# Side-chain replacements in a minibinder against an Actinomycetota nucleoside deaminase

The starting design is a 73-residue helical minibinder that lays its third and fourth helices against a nucleoside deaminase from Actinomycetota. Nothing was measured: all structures and effects on binding are a model's predictions.

Target sequence: MLRTAYEEAANGLNEGGIPIGAALFHRDGTLLGAGHNRRIQEDDASVHAETDAFRKAGRRRDYPDCVMVTTLSPCWYCSGLVYQFNIGAVVIGEAENFYGGHDWLIEKGVEVIVLDDPECTEILKTFIHEHPEIWHEDIGL

Starting binder: SPRESAAREVRRWRRSAEGEERRAAERLLRAIERRDAEAIKRVVNEMRRHLPVSARSALIDYEIQLQLEARAN

The two are predicted to dock like this:
């Protein structure tokens, strides 16, 4: 699960983008779709890792049985995606570089797991250090 | 299953592990058996640079499964 999202983050980095990855899984372990932040690659600020994974999974009727795995705490926009479609759980690689909307998701009854994974933290931290202006733009600063 | 995969990968690592790494492998096998997600997380973090990628991945997947099961009940 987390490895899949991390590899998407690494792929995004190799393309010159922000290294944030995500994957939608069914609770039975089936990979449904994976994606990464593409704001740079597609010149489109709306393409977050979570939205890319969600669109790649296609239209589904079983979102309550799905798990959104992401390398970084989802922002308010992506937290809204999780809640709007009743995605049953969120697994978060790290929330050190950015602390998003997962407290609100917990309040709404979404299952949330924060792994505090050092690899997820480090890949994004290194990018932020090298490209602070791109990062600030992605988080609305 | 994530439990069986984690145990298999840790046993494989244990075959060539020595000293601190071998003791860590034994701790992981006990934590897997006891379904102890916090112990798994701690040892994975301690041994991050020494664990094969396949073992670390399987252990994290099992940790996720254990946490999801606990929250669902």
């Amino acid at each position: 699960m987390l490895r899949t999202a991390y590899e998407e983050a690494a792929n995004g980095l190799n393309e010159g983008g922000i290294p944030i990855g995500a994957a939608l899984f069914h609770r039975d372990g089936t990979l449904l779709g994976a994606g990464h932040n593409r704001r740079i690659q597609e010149d489109d600020a709306s393409v977050h890792a979570e939205t890319d994974a969600f669109r790649k999974a296609g239209r589904r009727r079983d979102y309550p049985d799905c798990v959104m795995v992401t390398t970084l705490s989802p922002c308010w926009y992506c937290s809204g995606l999780v809640y709007q479609f009743n995605i049953g759980a969120v697994v978060i690689g790290e929330a050190e570089n950015f602390y998003g909307g997962h407290d609100w998701l917990i309040e709404k009854g979404v299952e949330v797991i924060v792994l505090d994974d050092p690899e997820c933290t480090e890949i994004l931290k290194t990018f932020i250090h090298e490209h602070p202006e791109i990062w600030h733009e992605d988080i609305g600063l | 299953s994530p439990r069986e995969s984690a145990a298999r990968e840790v046993r494989r690592w244990r075959r060539s592990a020595e000293g601190e790494e071998r003791r860590a492998a034994e701790r992981l096998l006990r934590a897997i058996e006891r379904r102890d997600a916090e112990a798994i997380k701690r040892v994975v973090n301690e041994m991050r640079r020494h664990l094969p990628v396949s073992a670390r991945s399987a252990l994290i997947d099992y940790e996720i499964q254990l946490q999801l099961e606990a929250r669902a009940n």

On binder helix 4, I60, I64, Q67, L68 and R71 cover a largely apolar target surface formed by M1, L2, V91, E111, I113 and L115. Binder D61 hydrogen-bonds to the backbone of target M1, and binder R56 pairs with target E119 while lying near the like charge of target R3. From helix 3, K41 reaches target L115 and D116, and R48 rests on target P118.

Each design makes one replacement in the baseline, the best binder so far, which is initially the starting design.

## Design 1: L68Q

Binder L68, on helix 4, packs against the target's strand residue I113. The model says L68Q greatly weakens the interface, and the baseline stands. No reliable pose emerges, probably because a polar amide is a poor partner for isoleucine.

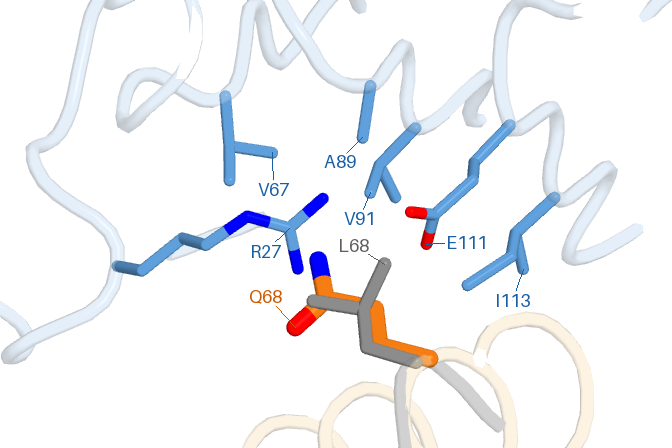
L68Q overlaid on the baseline pose near target V91, E111 and I113, with the old side chain gray, the new one orange and target residues blue. In every panel, a dashed line is a polar contact in that particular model; only those that persist from model to model count as bonds in the text.

## Design 2: N45L

Binder N45, on helix 3, only grazes target P118. Given N45L, the model expects essentially unaltered binding, so the baseline stays. Leucine packs on the proline and binder K41 gains a hydrogen bond to the target's V114 backbone, but neither brings an evident benefit.

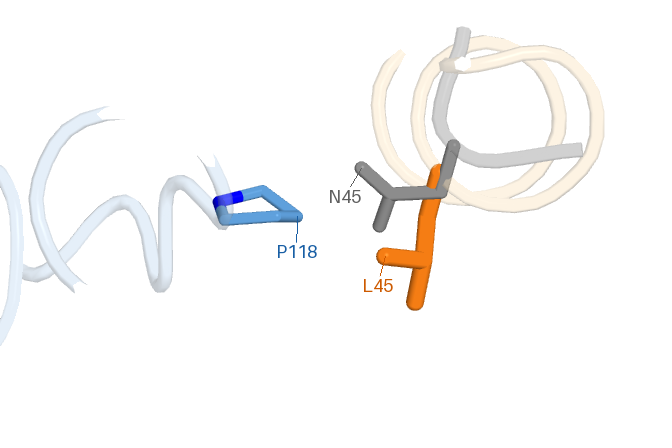
N45L beside target P118.

## Design 3: E63M

Binder E63, on helix 4, makes marginal contact with target L115. For the E63M variant, predicted binding deteriorates sharply, and the replacement is dropped. The model cannot place this binder with confidence, a result that so faint an original contact does not explain.

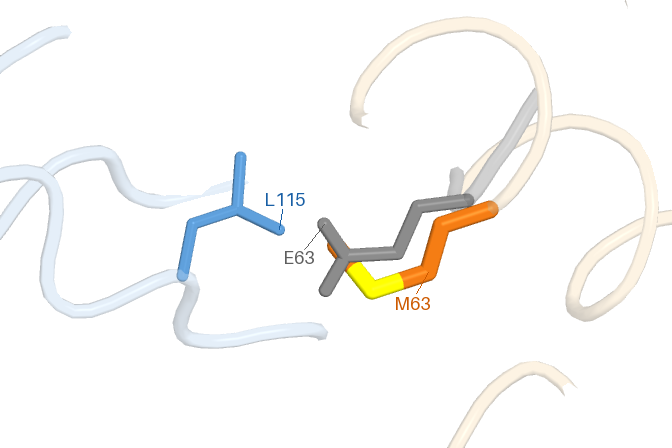
E63M beside target L115.

## Design 4: Q67V

Binder Q67, on helix 4, lies against target I113. Predicted engagement of the target by the Q67V variant wanes, and glutamine is retained. Valine still touches I113 and binder K41 gains contacts, but binder R71 loses its packing on I113. A short, β-branched side chain may suit this helical position less well.

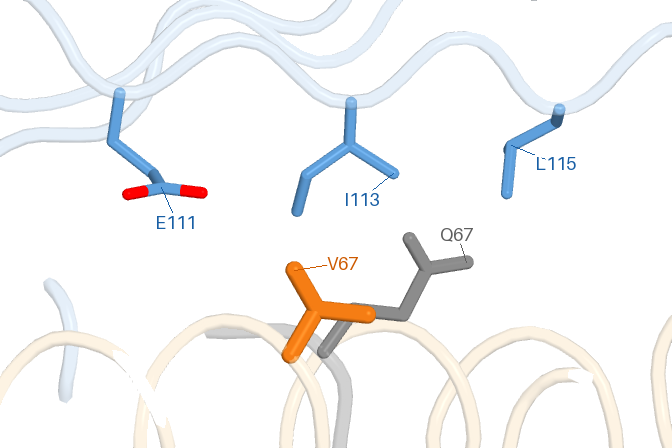
Q67V with target E111, I113 and L115.

## Design 5: R71L

Binder R71, near the end of helix 4, packs on target E111 and I113 and hydrogen-bonds to the V112 backbone. If we introduce R71L, the prediction is tighter binding, and this becomes the baseline.

Leucine keeps only the E111 contact, while binder K41, N45 and R56 gain packing on target D116, P118 and E119, respectively. A compact, helix-favoring side chain may let the whole binder seat better.

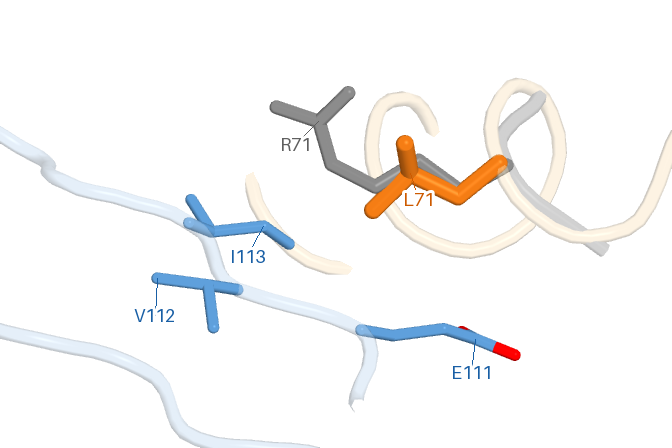
R71L with target E111, V112 and I113.

## Design 6: S57D

Binder S57, on helix 4, brushes target R3. S57D is expected to leave the binder about as potent as the baseline and is not adopted. Aspartate packs on R3 and forms a salt bridge with it, but the packing just gained by binder K41, N45 and R56 disappears, perhaps cancelling the benefit.

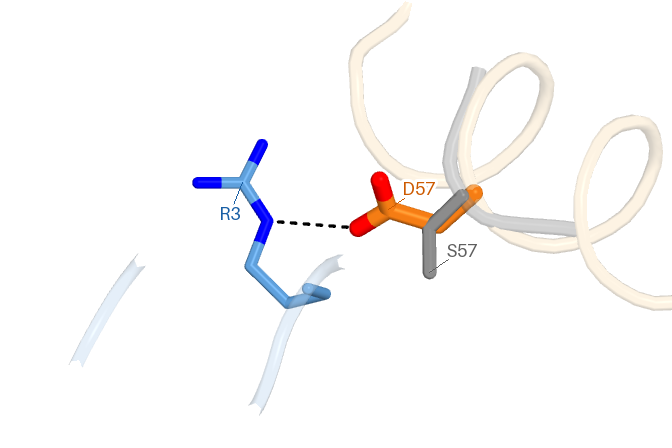
S57D beside target R3.

## Design 7: I60R

Binder I60, on helix 4, contacts target L2. The model says I60R strengthens the interface, and it joins R71L in the baseline.

Arginine keeps the L2 contact and reaches target D117, packing on it and forming a salt bridge. Binder R49 also pairs with target E122, although binder R56 loses its packing on E119. Arginine's hydrocarbon stem and charged tip appear to suit this boundary between apolar and acidic surface.

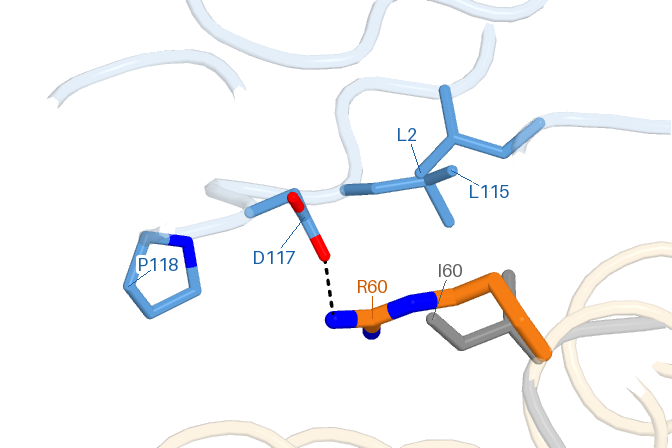
I60R with target L2, L115, D117 and P118.

## Design 8: R48H

Binder R48, on helix 3, packs on target P118 and, in the current baseline, forms a salt bridge with target E122. Given R48H, the model expects improved binding, and the replacement is carried forward.

Histidine stays on P118 and hydrogen-bonds to E122, while binder N45 gains a hydrogen bond to the target's L115 backbone. The shorter side chain may let helix 3 settle against this loop.

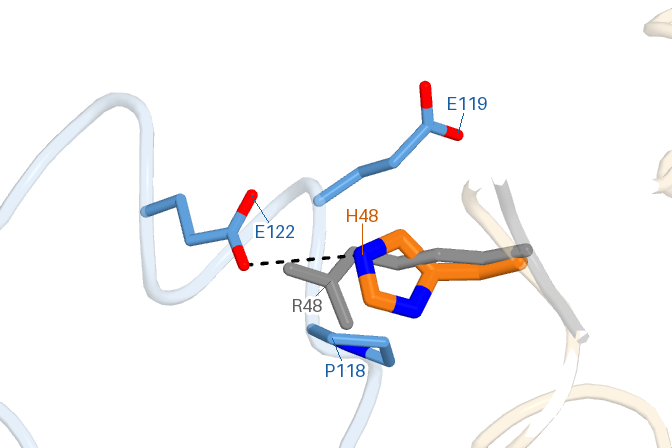
R48H with target P118, E119 and E122.

## Design 9: R60A

Binder R60 now packs on target L2, L115 and D117 and pairs with the charge of D117. For the R60A variant, predicted binding deteriorates severely, so arginine stays. Alanine, presumably too short, makes no persistent target contact, and binder N45 loses its hydrogen bond to L115.

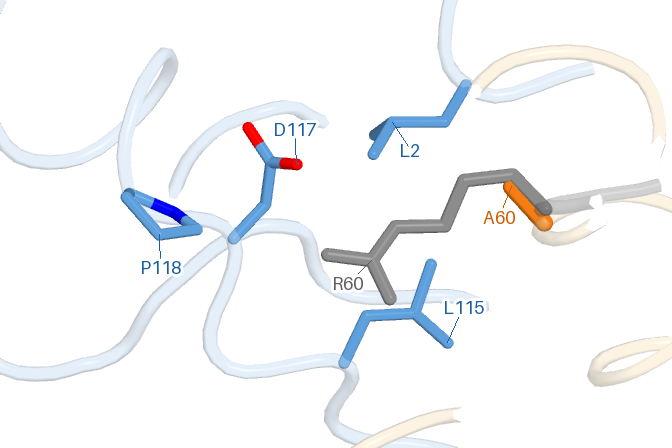
R60A with target L2, L115, D117 and P118.

## Design 10: D61W

Binder D61, on helix 4, hydrogen-bonds to the backbone of target M1. Modelled engagement by the D61W variant falls steeply, and the baseline is kept. No dependable pose is found. Tryptophan removes the carboxylate that accepts the bond and may also be too bulky here.

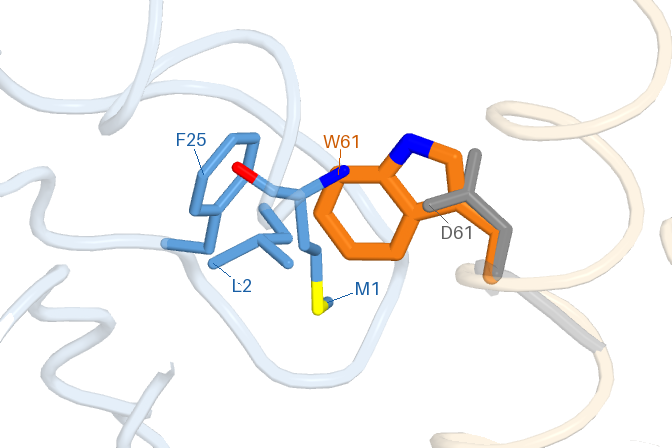
D61W overlaid on the baseline pose near target M1, L2 and F25.

## Design 11: I64D

Binder I64, on helix 4, nestles among target M1, V91 and L115. If we introduce I64D, the prediction is far looser binding, and isoleucine is retained. The variant has no convincing pose, likely because burying a carboxylate among apolar side chains is costly.

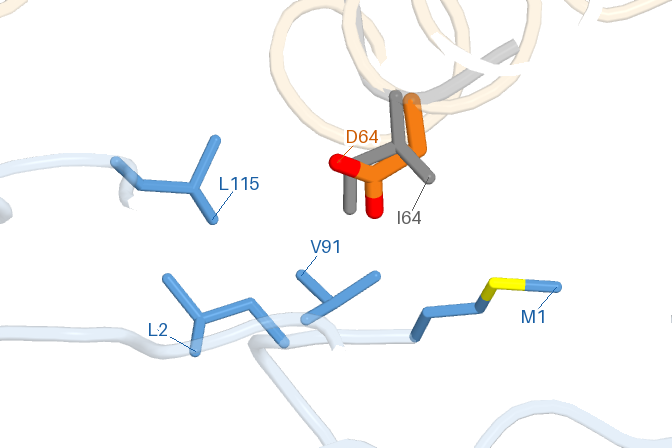
I64D overlaid on the baseline pose near target M1, L2, V91 and L115.

## Design 12: N45S

Binder N45 now hydrogen-bonds to the target backbone at L115 and D116 and packs on P118. N45S is expected to render the binder less potent and is set aside. Serine keeps the P118 contact but loses the hydrogen bonds, and is probably too small to compensate through packing.

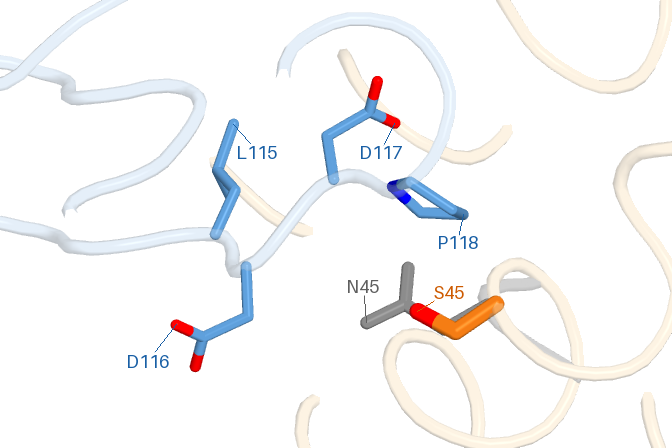
N45S with target L115, D116, D117 and P118.

## Design 13: L71N

Binder L71 rests on target E111. The model says L71N weakens the interface, so leucine remains. Asparagine touches the same residue, and the contacts alone do not explain the difference. Its greater polarity and lower helix propensity may contribute.

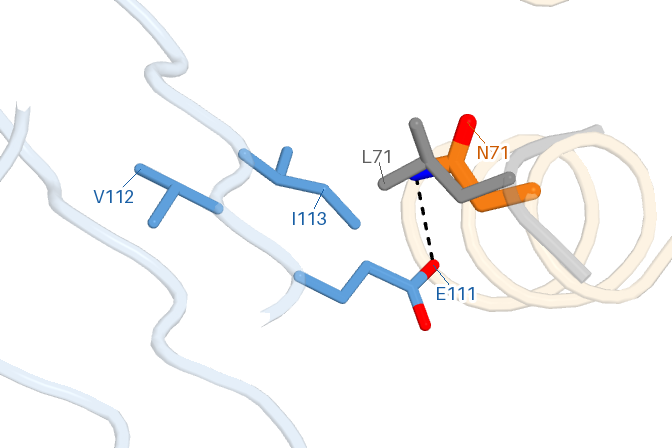
L71N with target E111, V112 and I113.

## Design 14: R60M

Binder R60 spans target L2, L115 and D117, with a salt bridge to the last. Given R60M, the model expects greatly diminished binding, and the baseline holds.

Methionine packs on the same residues but cannot form the salt bridge, and binder S57 loses its packing on target R3. Together with the alanine and isoleucine results, this suggests that the positive charge matters and packing alone cannot replace it.

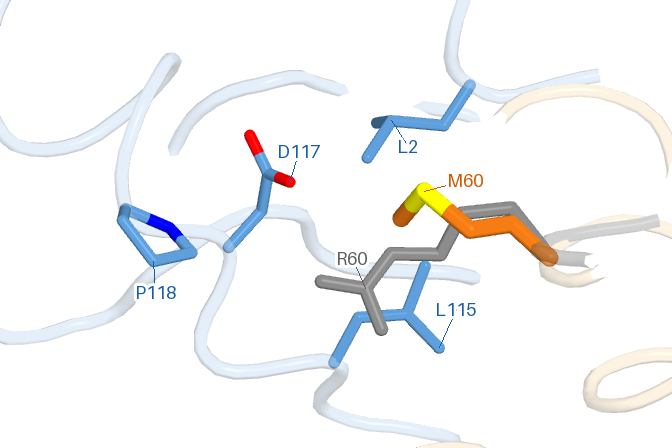
R60M with target L2, L115, D117 and P118.

## Design 15: V53I

Binder V53, early in helix 4, packs on target R3. For the V53I variant, predicted binding persists nearly unchanged, and valine is kept. Isoleucine makes the same contact, so its extra carbon apparently adds little.

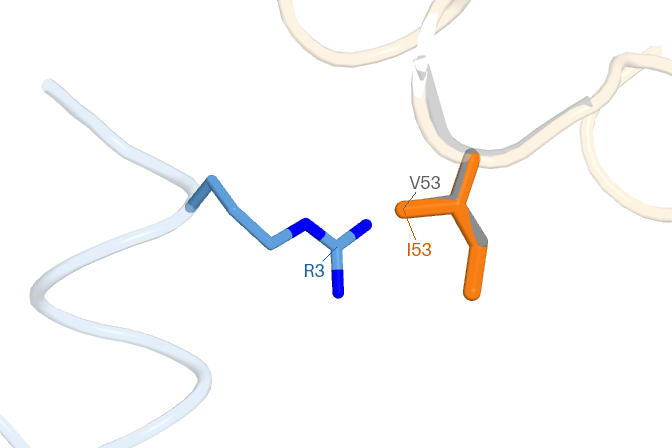
V53I beside target R3.

## Design 16: L68Q

Binder L68 still lies on target I113, now in a baseline carrying R48H/I60R/R71L. Predicted engagement by the L68Q variant drops sharply, and it is again discarded. As before, no reliable pose emerges, suggesting that the gains elsewhere cannot offset losing this apolar contact.

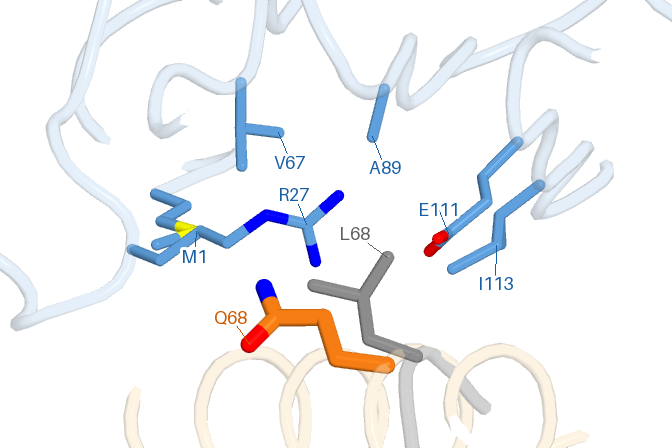
L68Q overlaid on the baseline pose near target V67, A89, E111 and I113.

## Design 17: N45I

Binder N45 bonds to the backbone of target L115 and D116 and touches P118. If we introduce N45I, the prediction is roughly steady binding, and the baseline is unchanged.

Isoleucine gives up the hydrogen bonds but packs on D116 and P118. Binder R60 gains a hydrogen bond to the L115 backbone while losing packing on L2 and D117. Considering leucine and serine too, sufficient bulk seems able to stand in for polar bonding here.

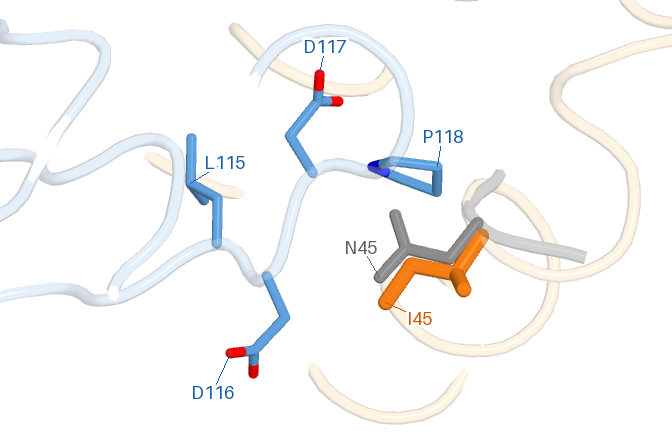
N45I with target L115, D116, D117 and P118.

## Design 18: E63S

Binder E63 only skims target L115. E63S is expected to render the binder less potent and is not kept. Serine has no lasting target contact, and binder K41 loses its packing on target D116. Since methionine also fares poorly, glutamate may act indirectly, perhaps by stabilizing the binder's own helices.

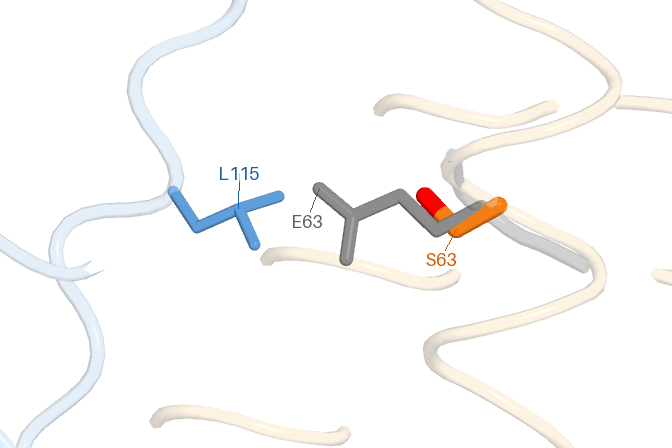
E63S beside target L115.

## The final design

The best design overall is R48H/I60R/R71L. It has a confidently modelled interface and is predicted to bind far better than the starting design.

Final binder: SPRESAAREVRRWRRSAEGEERRAAERLLRAIERRDAEAIKRVVNEMHRHLPVSARSALRDYEIQLQLEALAN

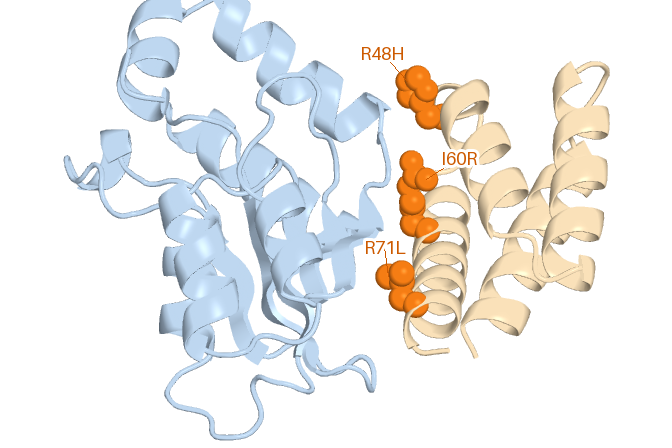
The final complex, with the target pale blue, the binder pale orange and side chains that differ from the start as orange spheres.

## What the predictions favor for this target

The predictions favor an apolar center on binder helix 4, with I64 against target M1, V91 and L115, and L68 against target I113. Beside it, they prefer glutamine to valine at binder position 67, and leucine to arginine or asparagine at 71.

Around this center, they favor polar side chains matched to the target. Binder R60 bridges apolar surface and target D117, D61 bonds to the M1 backbone, and H48 meets P118 and E122. Binder K41, R49 and R56 also pair with target D116, E122 and E119, respectively, though none was replaced. Binder position 45 accepts asparagine or a larger aliphatic residue, while V53I and S57D, facing target R3, make little difference.

The changes to avoid in the binder are polar residues at 64 or 68, loss of the charge at 60, tryptophan at 61, serine at 45, and replacement of E63 despite its slight contact. Added contacts alone do not ensure better predicted binding.